# Stepwise changes to a nanobody against a GatB/YqeY domain protein

The target was a GatB/YqeY domain-containing protein from Actinomycetota, and the binder was a 125-residue nanobody. All structures and binding effects described here came from computation, not experiment.

Target sequence: MGIREELAAELKDALRAGDRARKDVIRQIETEVSTTRSEPGFSGEVDDALYQKVIASYVKKMDKSRQEYLEMGERGAAMAEKLAFEIEYLSRWLPKKLGEDETRALVRETIAELGVAGDPKAAGRVTGTLMKSRGGDLDGSLVSRIVAEELGAG

Starting nanobody: EVQLQASGGGFVQPGGSLRLSCAASGYTSRFLTMGWFRQAPGKEREFVSAIRSYGGGETYYADSVKGRFTISRDNSKNTVYLQMNSLRAEDTATYYCAPLALYNGRVLVVSDRYWGQGTQVTVSS

Folding the sequences together gives this model.
């Protein structure tokens, strides 16, 4: 079942259950997909890739806004809560990234394969090799940090 | 509207056990994940454990507590528990329960208004 169909089923369930939070965020995502589809020059399909792109963009913006609302203290608390829900709920449809332990294991393997242990100047080569082979599973910021740690640890 | 009450702390010798409870009143389905944090004097608050209310009820643990602590949930009582075994002096802290969100391997703070008083755990001979 694709993302579009899953969101439609979730919307039906949210309406039946009176779940305003799910309803609102699902409708926002459908609106953004519809807007993208209606743009001049759009020629792609309405598929899982489009939904993931829209969801990822929305989640990134909401995470930034959530942090701003948290800084407002009590005045921003309700909005920060709403955005935290939306971020976690929508993450169900985003590609999962490997966590820190799995990423570190891959970095260590790559360092060994390239023979560059203890060489901080090899960071770009290690990162590039790993992202070329496994980039779809990896968080780039996490990879960069771990590569620096592992090459600096000697 | 939503209130979280952490309890069950106390004094215990190293190697001992305690069970913390986090009772929620006014809880809503908005809180997809609940968790425990702790703060020792002079240190920043740190993540301890989390449990999701959806999917298979996935659980998450900080590396420092894996294998020793177990988080669980009783939905009929709106209560989350933290079973702490093999306690060590470094587990001494005030423990807080709060809603959180999990995103991209990161623990996101939902709001500062749920921390409450917490419950003190002291591990000392």
């Amino acid at each position: 079942m694709g993302i579009r169909e899953e969101l439609a089923a979730e919307l039906k369930d949210a309406l039946r259950a009176g779940d305003r939070a799910r309803k609102d965020v699902i409708r926002q995502i459908e609106t953004e997909v519809s807007t993208t589809r209606s743009e001049p020059g759009f020629s792609g399909e309405v598929d899982d890739a489009l939904y993931q792109k829209v969801i990822a963009s929305y989640v990134k913006k909401m995470d930034k806004s959530r942090q701003e609302y948290l800084e407002m203290g009590e005045r921003g608390a309700a909005m920060a809560e709403k955005l935290a829900f939306e971020i976690e709920y929508l993450s169900r449809w985003l590609p999962k990234k490997l966590g820190e332990d799995e990423t570190r294991a891959l970095v260590r393997e790559t360092i060994a394969e390239l023979g560059v242990a203890g060489d901080p100047k090899a960071a770009g080569r290690v990162t590039g090799t790993l992202m070329k082979s496994r980039g779809g599973d990896l968080d780039g910021s996490l990879v960069s940090r771990i590569v620096a740690e592992e090459l600096g640890a000697g | 509207e939503v209130q979280l009450q952490a309890s069950g702390g106390g004094f215990v010798q190293p190697g001992g056990s305690l069970r913390l409870s986090c009772a929620a009143s006014g809880y809503t389905s908005r809180f997809l994940t609940m968790g425990w944090f702790r703060q020792a004097p002079g240190k920043e608050r740190e993540f301890v454990s989390a449990i999701r209310s959806y999917g298979g009820g996935e659980t998450y643990y900080a590396d420092s507590v894996k294998g020793r602590f177990t988080i669980s949930r009783d939905n009929s009582k709106n209560t989350v528990y933290l079973q702490m075994n093999s306690l060590r002096a470094e587990d001494t802290a005030t423990y807080y329960c709060a809603p959180l969100a999990l995103y991209n391997g990161r623990v996101l703070v939902v709001s500062d208004r749920y921390w409450g008083q917490g419950t003190q755990v002291t591990v000392s001979s």

Residues are numbered sequentially along each chain, not by an antibody scheme.

The starting design sat on a largely helical surface. Binder T33 in CDR1 and R52 and Y54 in CDR2 made polar contacts with target E88, while binder L32 lay against target F85, E88 and Y89. In CDR3, A101, Y103, L108 and V110 covered a patch including target V59, A84 and I87. The same loop formed salt bridges from R106 to target D63 and from R113 to target E74 and E81.

Each step was built on and compared with the baseline, the best design up to that point.

## Step 1: T33Y+R113L+Y114H

Binder T33 had hydrogen-bonded to target E88, while R113 and Y114 both engaged target E81. The combination was computed to be strongly unfavorable and was dropped. No reliable pose emerged. Losing polar partners for both glutamates may have been responsible, but the replacements could not be judged separately.

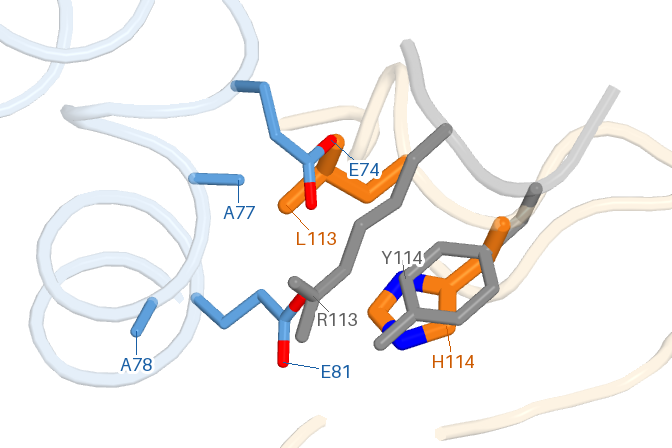
R113L+Y114H overlaid on the earlier pose, with old side chains in gray, new ones in orange, and target E74, A77, A78 and E81 in blue. Throughout, dashed lines are the polar contacts of just the one model drawn; the text goes by what most predictions agree on, which may be fewer bonds.

## Step 2: A101R+V110H

In CDR3, A101 had rested on target A84 and E88, and V110 on target E81 and A84. The variant ranked far lower, leaving the baseline unchanged. It could not be placed with confidence. Despite the nearby acids, these polar side chains may have suited the nonpolar surface around A84 poorly.

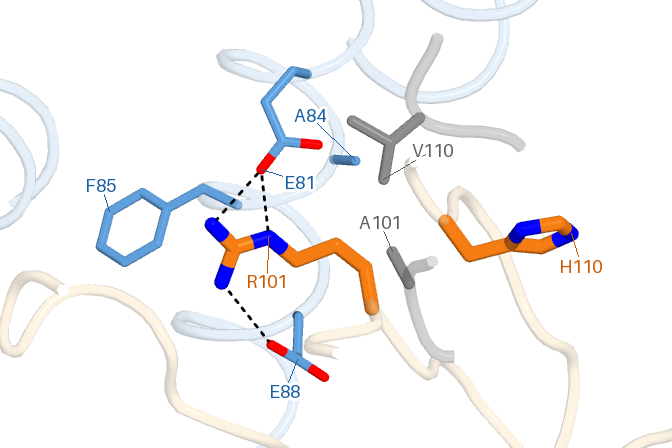
A101R+V110H beside target E81, A84, F85 and E88.

## Step 3: G55R

G55 in CDR2 had no consistent contact with the target. Arginine here was expected to enhance affinity, and the variant became the baseline. R55 hydrogen-bonded to the backbone of target S91 and L94 and lay against target R92. Binder E58 also gained a salt bridge to target K96, although some CDR3 packing on target E81 was lost. The long side chain probably helped by bringing hydrogen-bond donors to backbone carbonyls at the end of the helix.

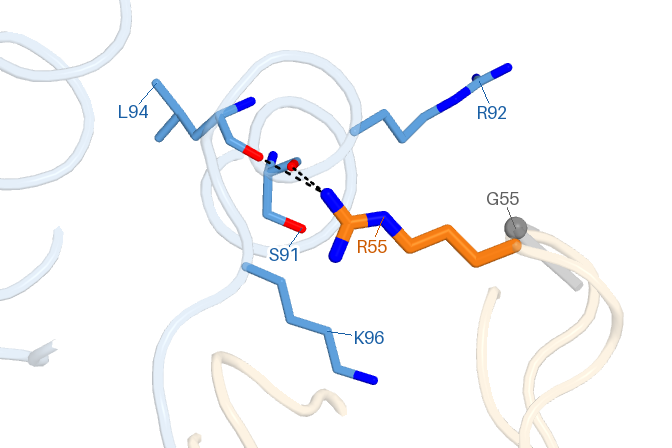
G55R near target S91, R92, L94 and K96, with the old binder overlaid on the new pose.

## Step 4: L108K

L108 in CDR3 had contacted target R66, A84 and I87, with a backbone hydrogen bond to R66. The lysine variant was expected to be a much weaker binder and was set aside. No dependable pose was found. In this baseline, lysine may have removed needed nonpolar cover while bringing a positive charge near R66.

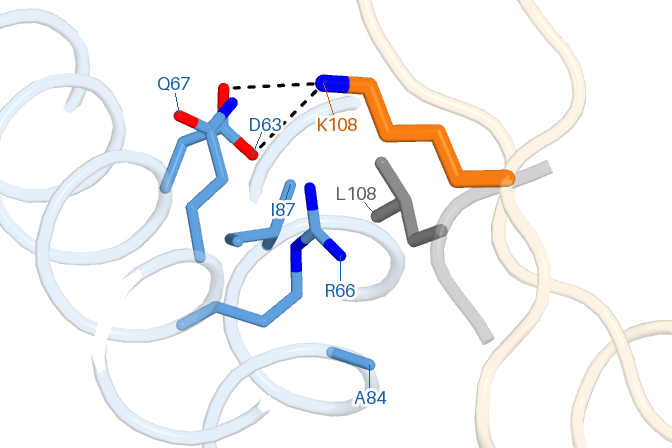
L108K among target D63, R66, A84 and I87.

## Step 5: T33Y+L102V+L108Y

Binder T33 and the backbone of L102 had hydrogen-bonded to target E88, while L108 covered target A84 and I87. The calculation strongly disfavored this set, and the baseline stayed. The binding geometry was unresolved, so crowding by either tyrosine remained only a possibility.

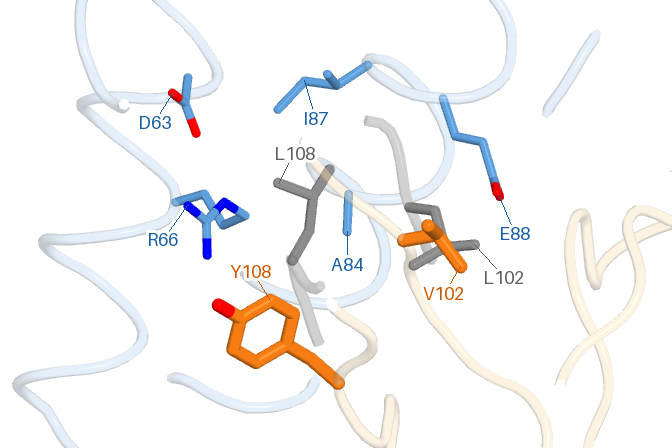
L102V+L108Y overlaid on the earlier pose near target R66, A84, I87 and E88.

## Step 6: L100R+R106G

In CDR3, L100 had only grazed target E88, whereas R106 formed salt bridges with target D63 and D139, close to target R66. The pair was expected to reduce affinity and was not kept. R100 still hardly reached E88, and G106 made no lasting contact. The variant seemed to have given up salt bridges without gaining a substitute.

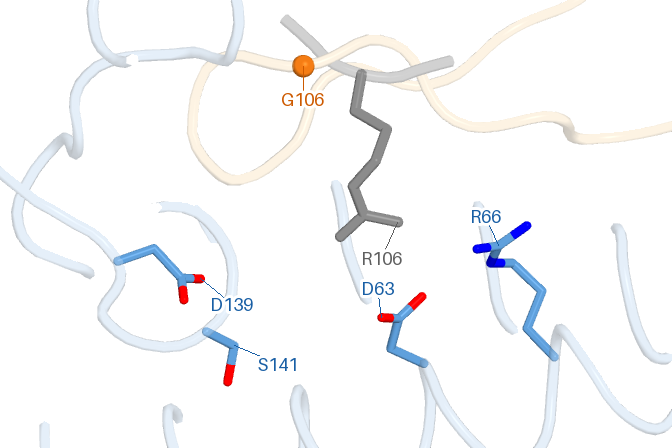
R106G near target D63, R66 and D139.

## Step 7: R113Y

R113, late in CDR3, had formed a salt bridge with target E81. Tyrosine ranked far lower, so arginine stayed. Although no trustworthy pose was available, this single replacement suggested that a positive charge opposite E81 mattered.

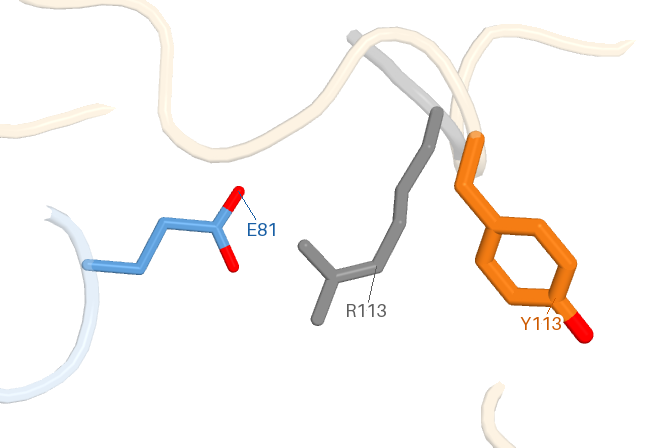
R113Y overlaid on the earlier pose beside target E81.

## Step 8: N104R

N104 in CDR3 had lain against target K97 and hydrogen-bonded to its backbone. The replacement was computed to be unfavorable and was discarded. In a shifted pose, R104 touched target L94, L98 and D137, bonded to the backbone of target P95 and formed a salt bridge with target E102. However, binder R55 lost its hydrogen bonds to target S91 and L94, and binder R106 approached the like charge of target R134. These costs probably outweighed the local gains.

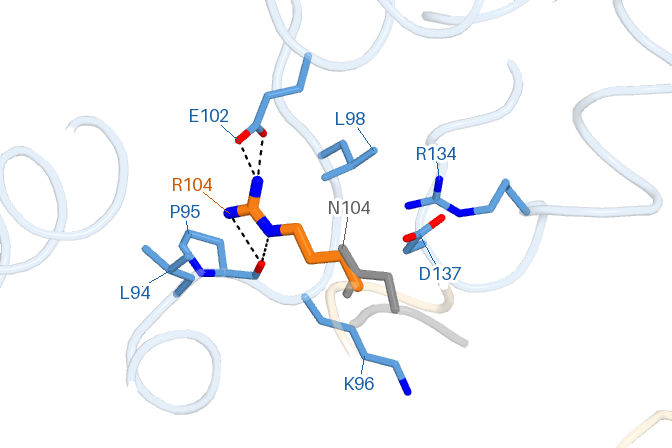
N104R among target L94, P95, L98, E102 and D137.

## Step 9: R55G+L100W

Binder R55 had bonded to the backbone of target S91 and L94, while L100 only brushed target E88. A much weaker binder was expected, and neither replacement was kept. There was no reliable pose. Glycine undid the gain of step 3, and the size of the drop suggested an added cost from the bulky tryptophan.

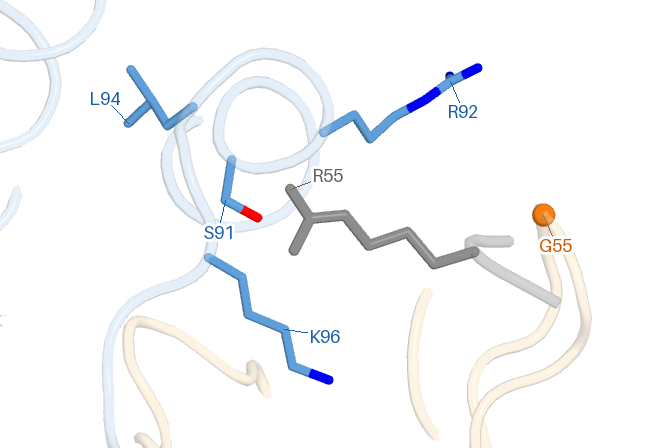
R55G beside target S91, R92, L94 and K96.

## Step 10: R106S+S111A

In CDR3, R106 had paired with target D63 and D139, and S111 had hydrogen-bonded to target E81. The calculation disfavored the variant, and the baseline held. Neither new residue kept a steady contact, and binder R55 lost its bond to target S91. As in step 6, the missing salt bridges were a plausible cause, though not an isolated one.

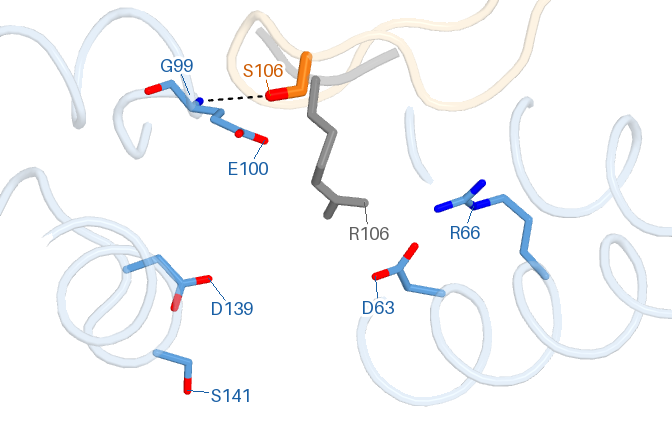
R106S near target D63, R66, E100 and D139.

## Step 11: R55G+L102N+L108K

Binder R55 had engaged target S91 and L94, the L102 backbone had bonded to target E88, and L108 had covered target A84 and I87. Together the replacements were expected to reduce affinity sharply and were dropped. No convincing pose was obtained. The result agreed with steps 3 and 4, leaving the effect of L102N unknown.

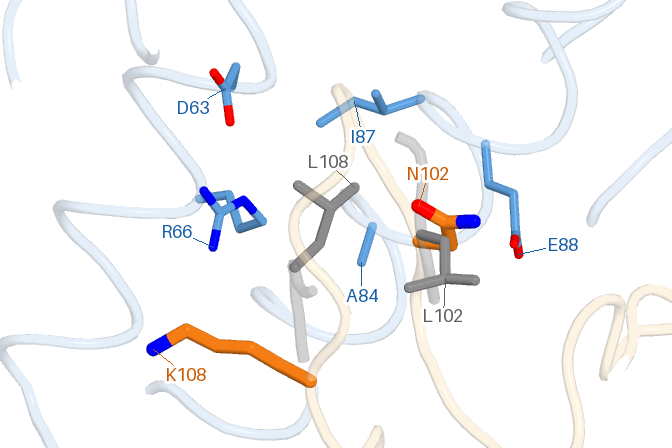
L102N+L108K overlaid on the earlier pose near target R66, A84, I87 and E88.

## Step 12: L32M+A101F+L102E

Binder L32 had touched target F85, E88 and Y89, A101 had rested on target A84 and E88, and the L102 backbone had bonded to E88. This combination ranked higher and became the baseline.

The pose shifted, with F101 spanning target R66, A84, I87 and E88. M32 retained target F85 and E88, and binder E102 kept the backbone bond. In CDR1, Y27 gained contact with target D19, and F31 with target R22 and Y89, while binder L108 lost its bond to R66. Broader packing by the phenyl ring may have helped, but no replacement was tested alone.

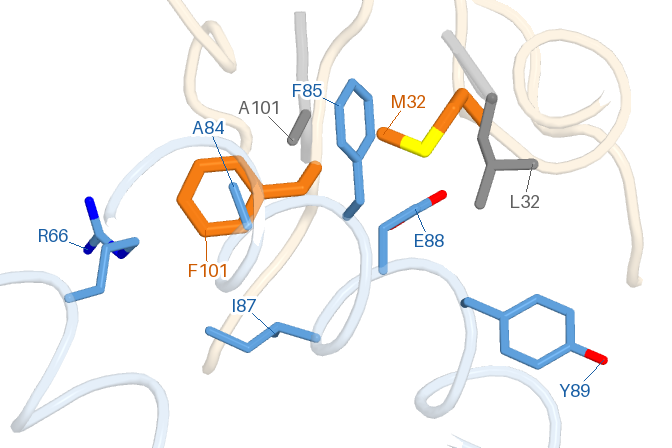
L32M+A101F against target R66, A84, F85, I87, E88 and Y89.

## Step 13: M32E+G105Y

M32 in CDR1 had lain on target F85 and E88, and G105 in CDR3 had skimmed the target loop from K97 to E100. The pair was computed to be highly unfavorable and was not adopted. Without a dependable pose, repulsion between the new glutamate and E88 and crowding of the loop by tyrosine both remained possible.

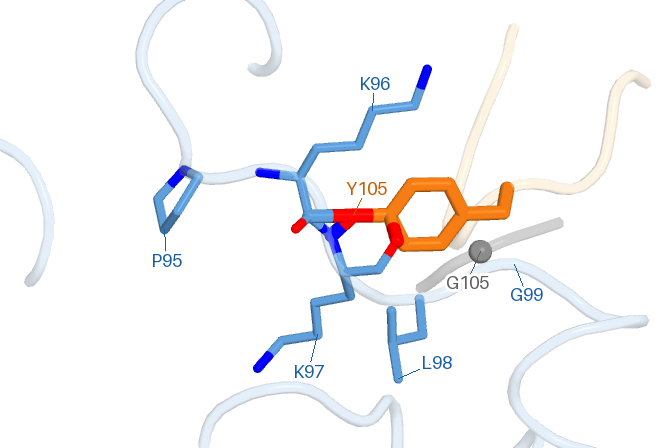
G105Y beside target P95, K96, K97, L98 and G99.

## Step 14: Y54S+F101L+N104S

Binder Y54 had contacted target S91 and R92, F101 had covered the patch around target A84, and N104 had hydrogen-bonded to target D139. The variant was expected to be a weaker binder, so the baseline stood. S54 lost S91 and L101 lost A84, whereas S104 preserved the D139 contacts. Reduced contact at 54 or 101 seemed the likelier cause.

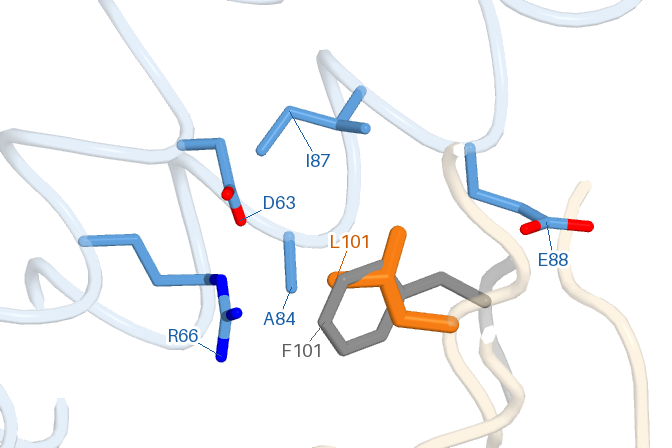
F101L near target R66, A84, I87 and E88.

## Step 15: R55G

In this baseline, binder R55 had bonded to the backbone of target S91 and L94 and leaned on target K96. Reverting to glycine ranked lower, and arginine was retained. G55 had no stable contact, and packing between binder Y54 and target S91 disappeared, as did that between binder Y27 and target D19. This supported the interpretation of step 3.

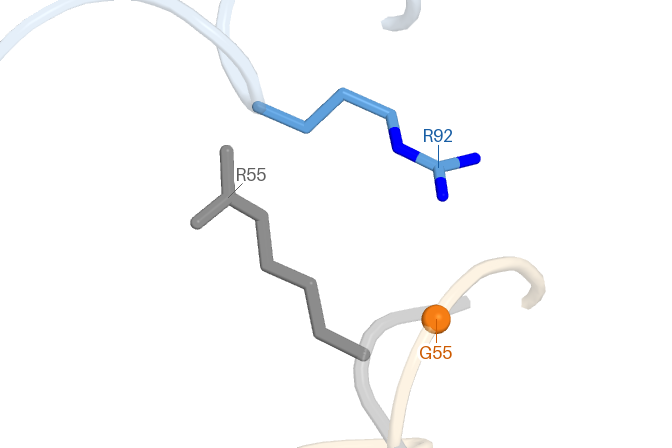
R55G near target R92, with the old binder overlaid on the new pose.

## Step 16: R55P

Proline replaced the same CDR2 arginine, which had reached target S91, L94 and K96. It was expected to reduce affinity and was left behind. P55 did not engage the target steadily, and binder Y27 and F31 lost the contacts gained in step 12. Like glycine, proline lacks a long hydrogen-bonding side chain, which probably explained the result.

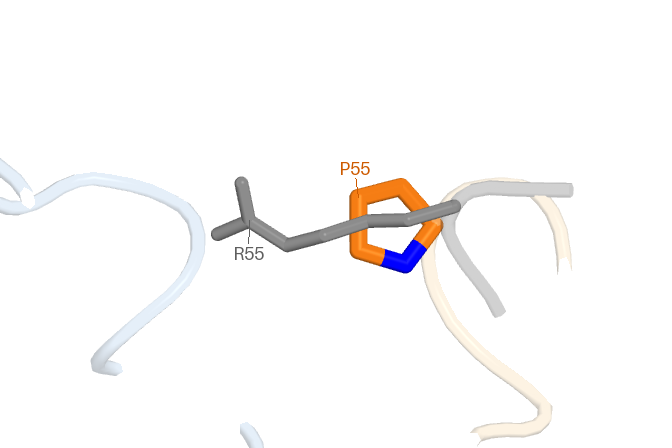
R55P with the old binder overlaid on the new pose and no target residue close enough to draw.

## Step 17: N104G+L108K

In CDR3, N104 had hydrogen-bonded to target D139, while L108 by now only grazed target R66. The calculation favored the pair, which became the baseline.

G104 lightly touched target D139 and L142, and K108 sat near the like charge of R66, so the local contacts did not explain the gain. Elsewhere, binder S53 and the F31 backbone gained hydrogen bonds to target R92, while binder R52 lost its salt bridge to target E88. Unlike in step 4, lysine may have been tolerated because binder F101 now covered target A84 and I87.

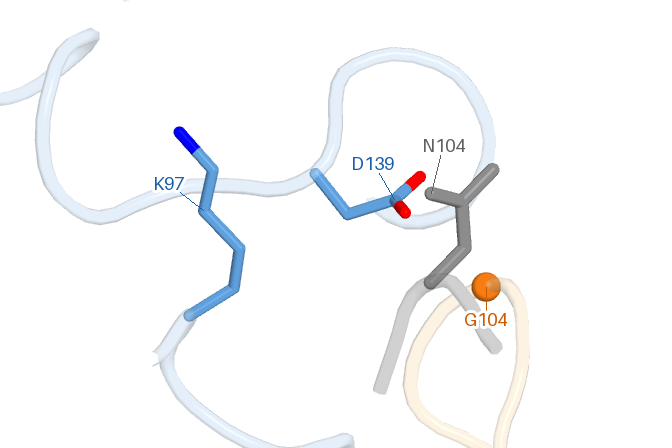
N104G near target K97 and D139.

## Step 18: R113K

Binder R113 had lain against target E81 and formed a salt bridge with it. Lysine was expected to leave affinity essentially unchanged, and the baseline kept arginine. K113 preserved the bridge, although binder Y27 lost contact with target A17. Together with step 7, this suggested that charge mattered more here than exact shape.

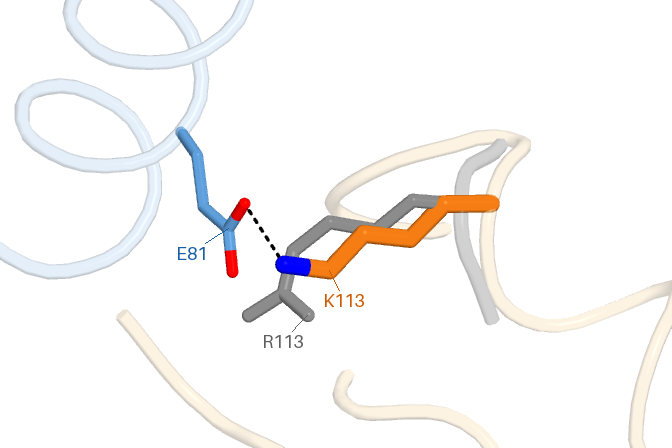
R113K beside target E81.

## The resulting design

The best design came from step 17 and carried L32M+G55R+A101F+L102E+N104G+L108K. It ranked far higher than the start, with a confidently predicted interface.

Final nanobody: EVQLQASGGGFVQPGGSLRLSCAASGYTSRFMTMGWFRQAPGKEREFVSAIRSYRGGETYYADSVKGRFTISRDNSKNTVYLQMNSLRAEDTATYYCAPLFEYGGRVKVVSDRYWGQGTQVTVSS

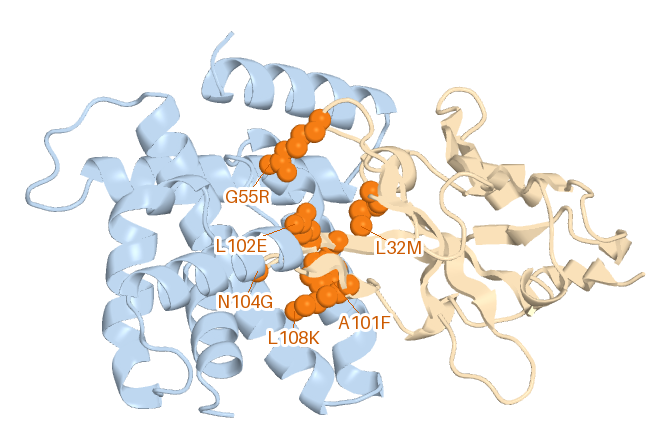
The whole final complex, with the target in pale blue, the binder in pale orange and side chains that differ from the start as orange spheres.

## What the predictions favored

The interface centered on the target helix from E81 to R92. The predictions favored a positive side chain at binder 113, opposite target E81, and arginine at 55, reaching the target backbone around L94. The best design covered target A84, F85 and I87 with nonpolar or aromatic residues at 32, 101, 103 and 110. It offered hydrogen bonds to target E88 from T33 and the backbone at 102, and to target R92 from S53 and the F31 backbone. Binder R106 paired with acidic target residues, ultimately E100.

Single replacements to avoid were glycine or proline at 55, tyrosine at 113 and arginine at 104. Combinations containing tyrosine at 33, glutamate at 32 or a small residue at 106 were also disfavored, though individual blame was uncertain. Position 108 depended on context: lysine was strongly disfavored while leucine there covered target A84 and I87, but was accepted alongside G104 once F101 occupied that patch.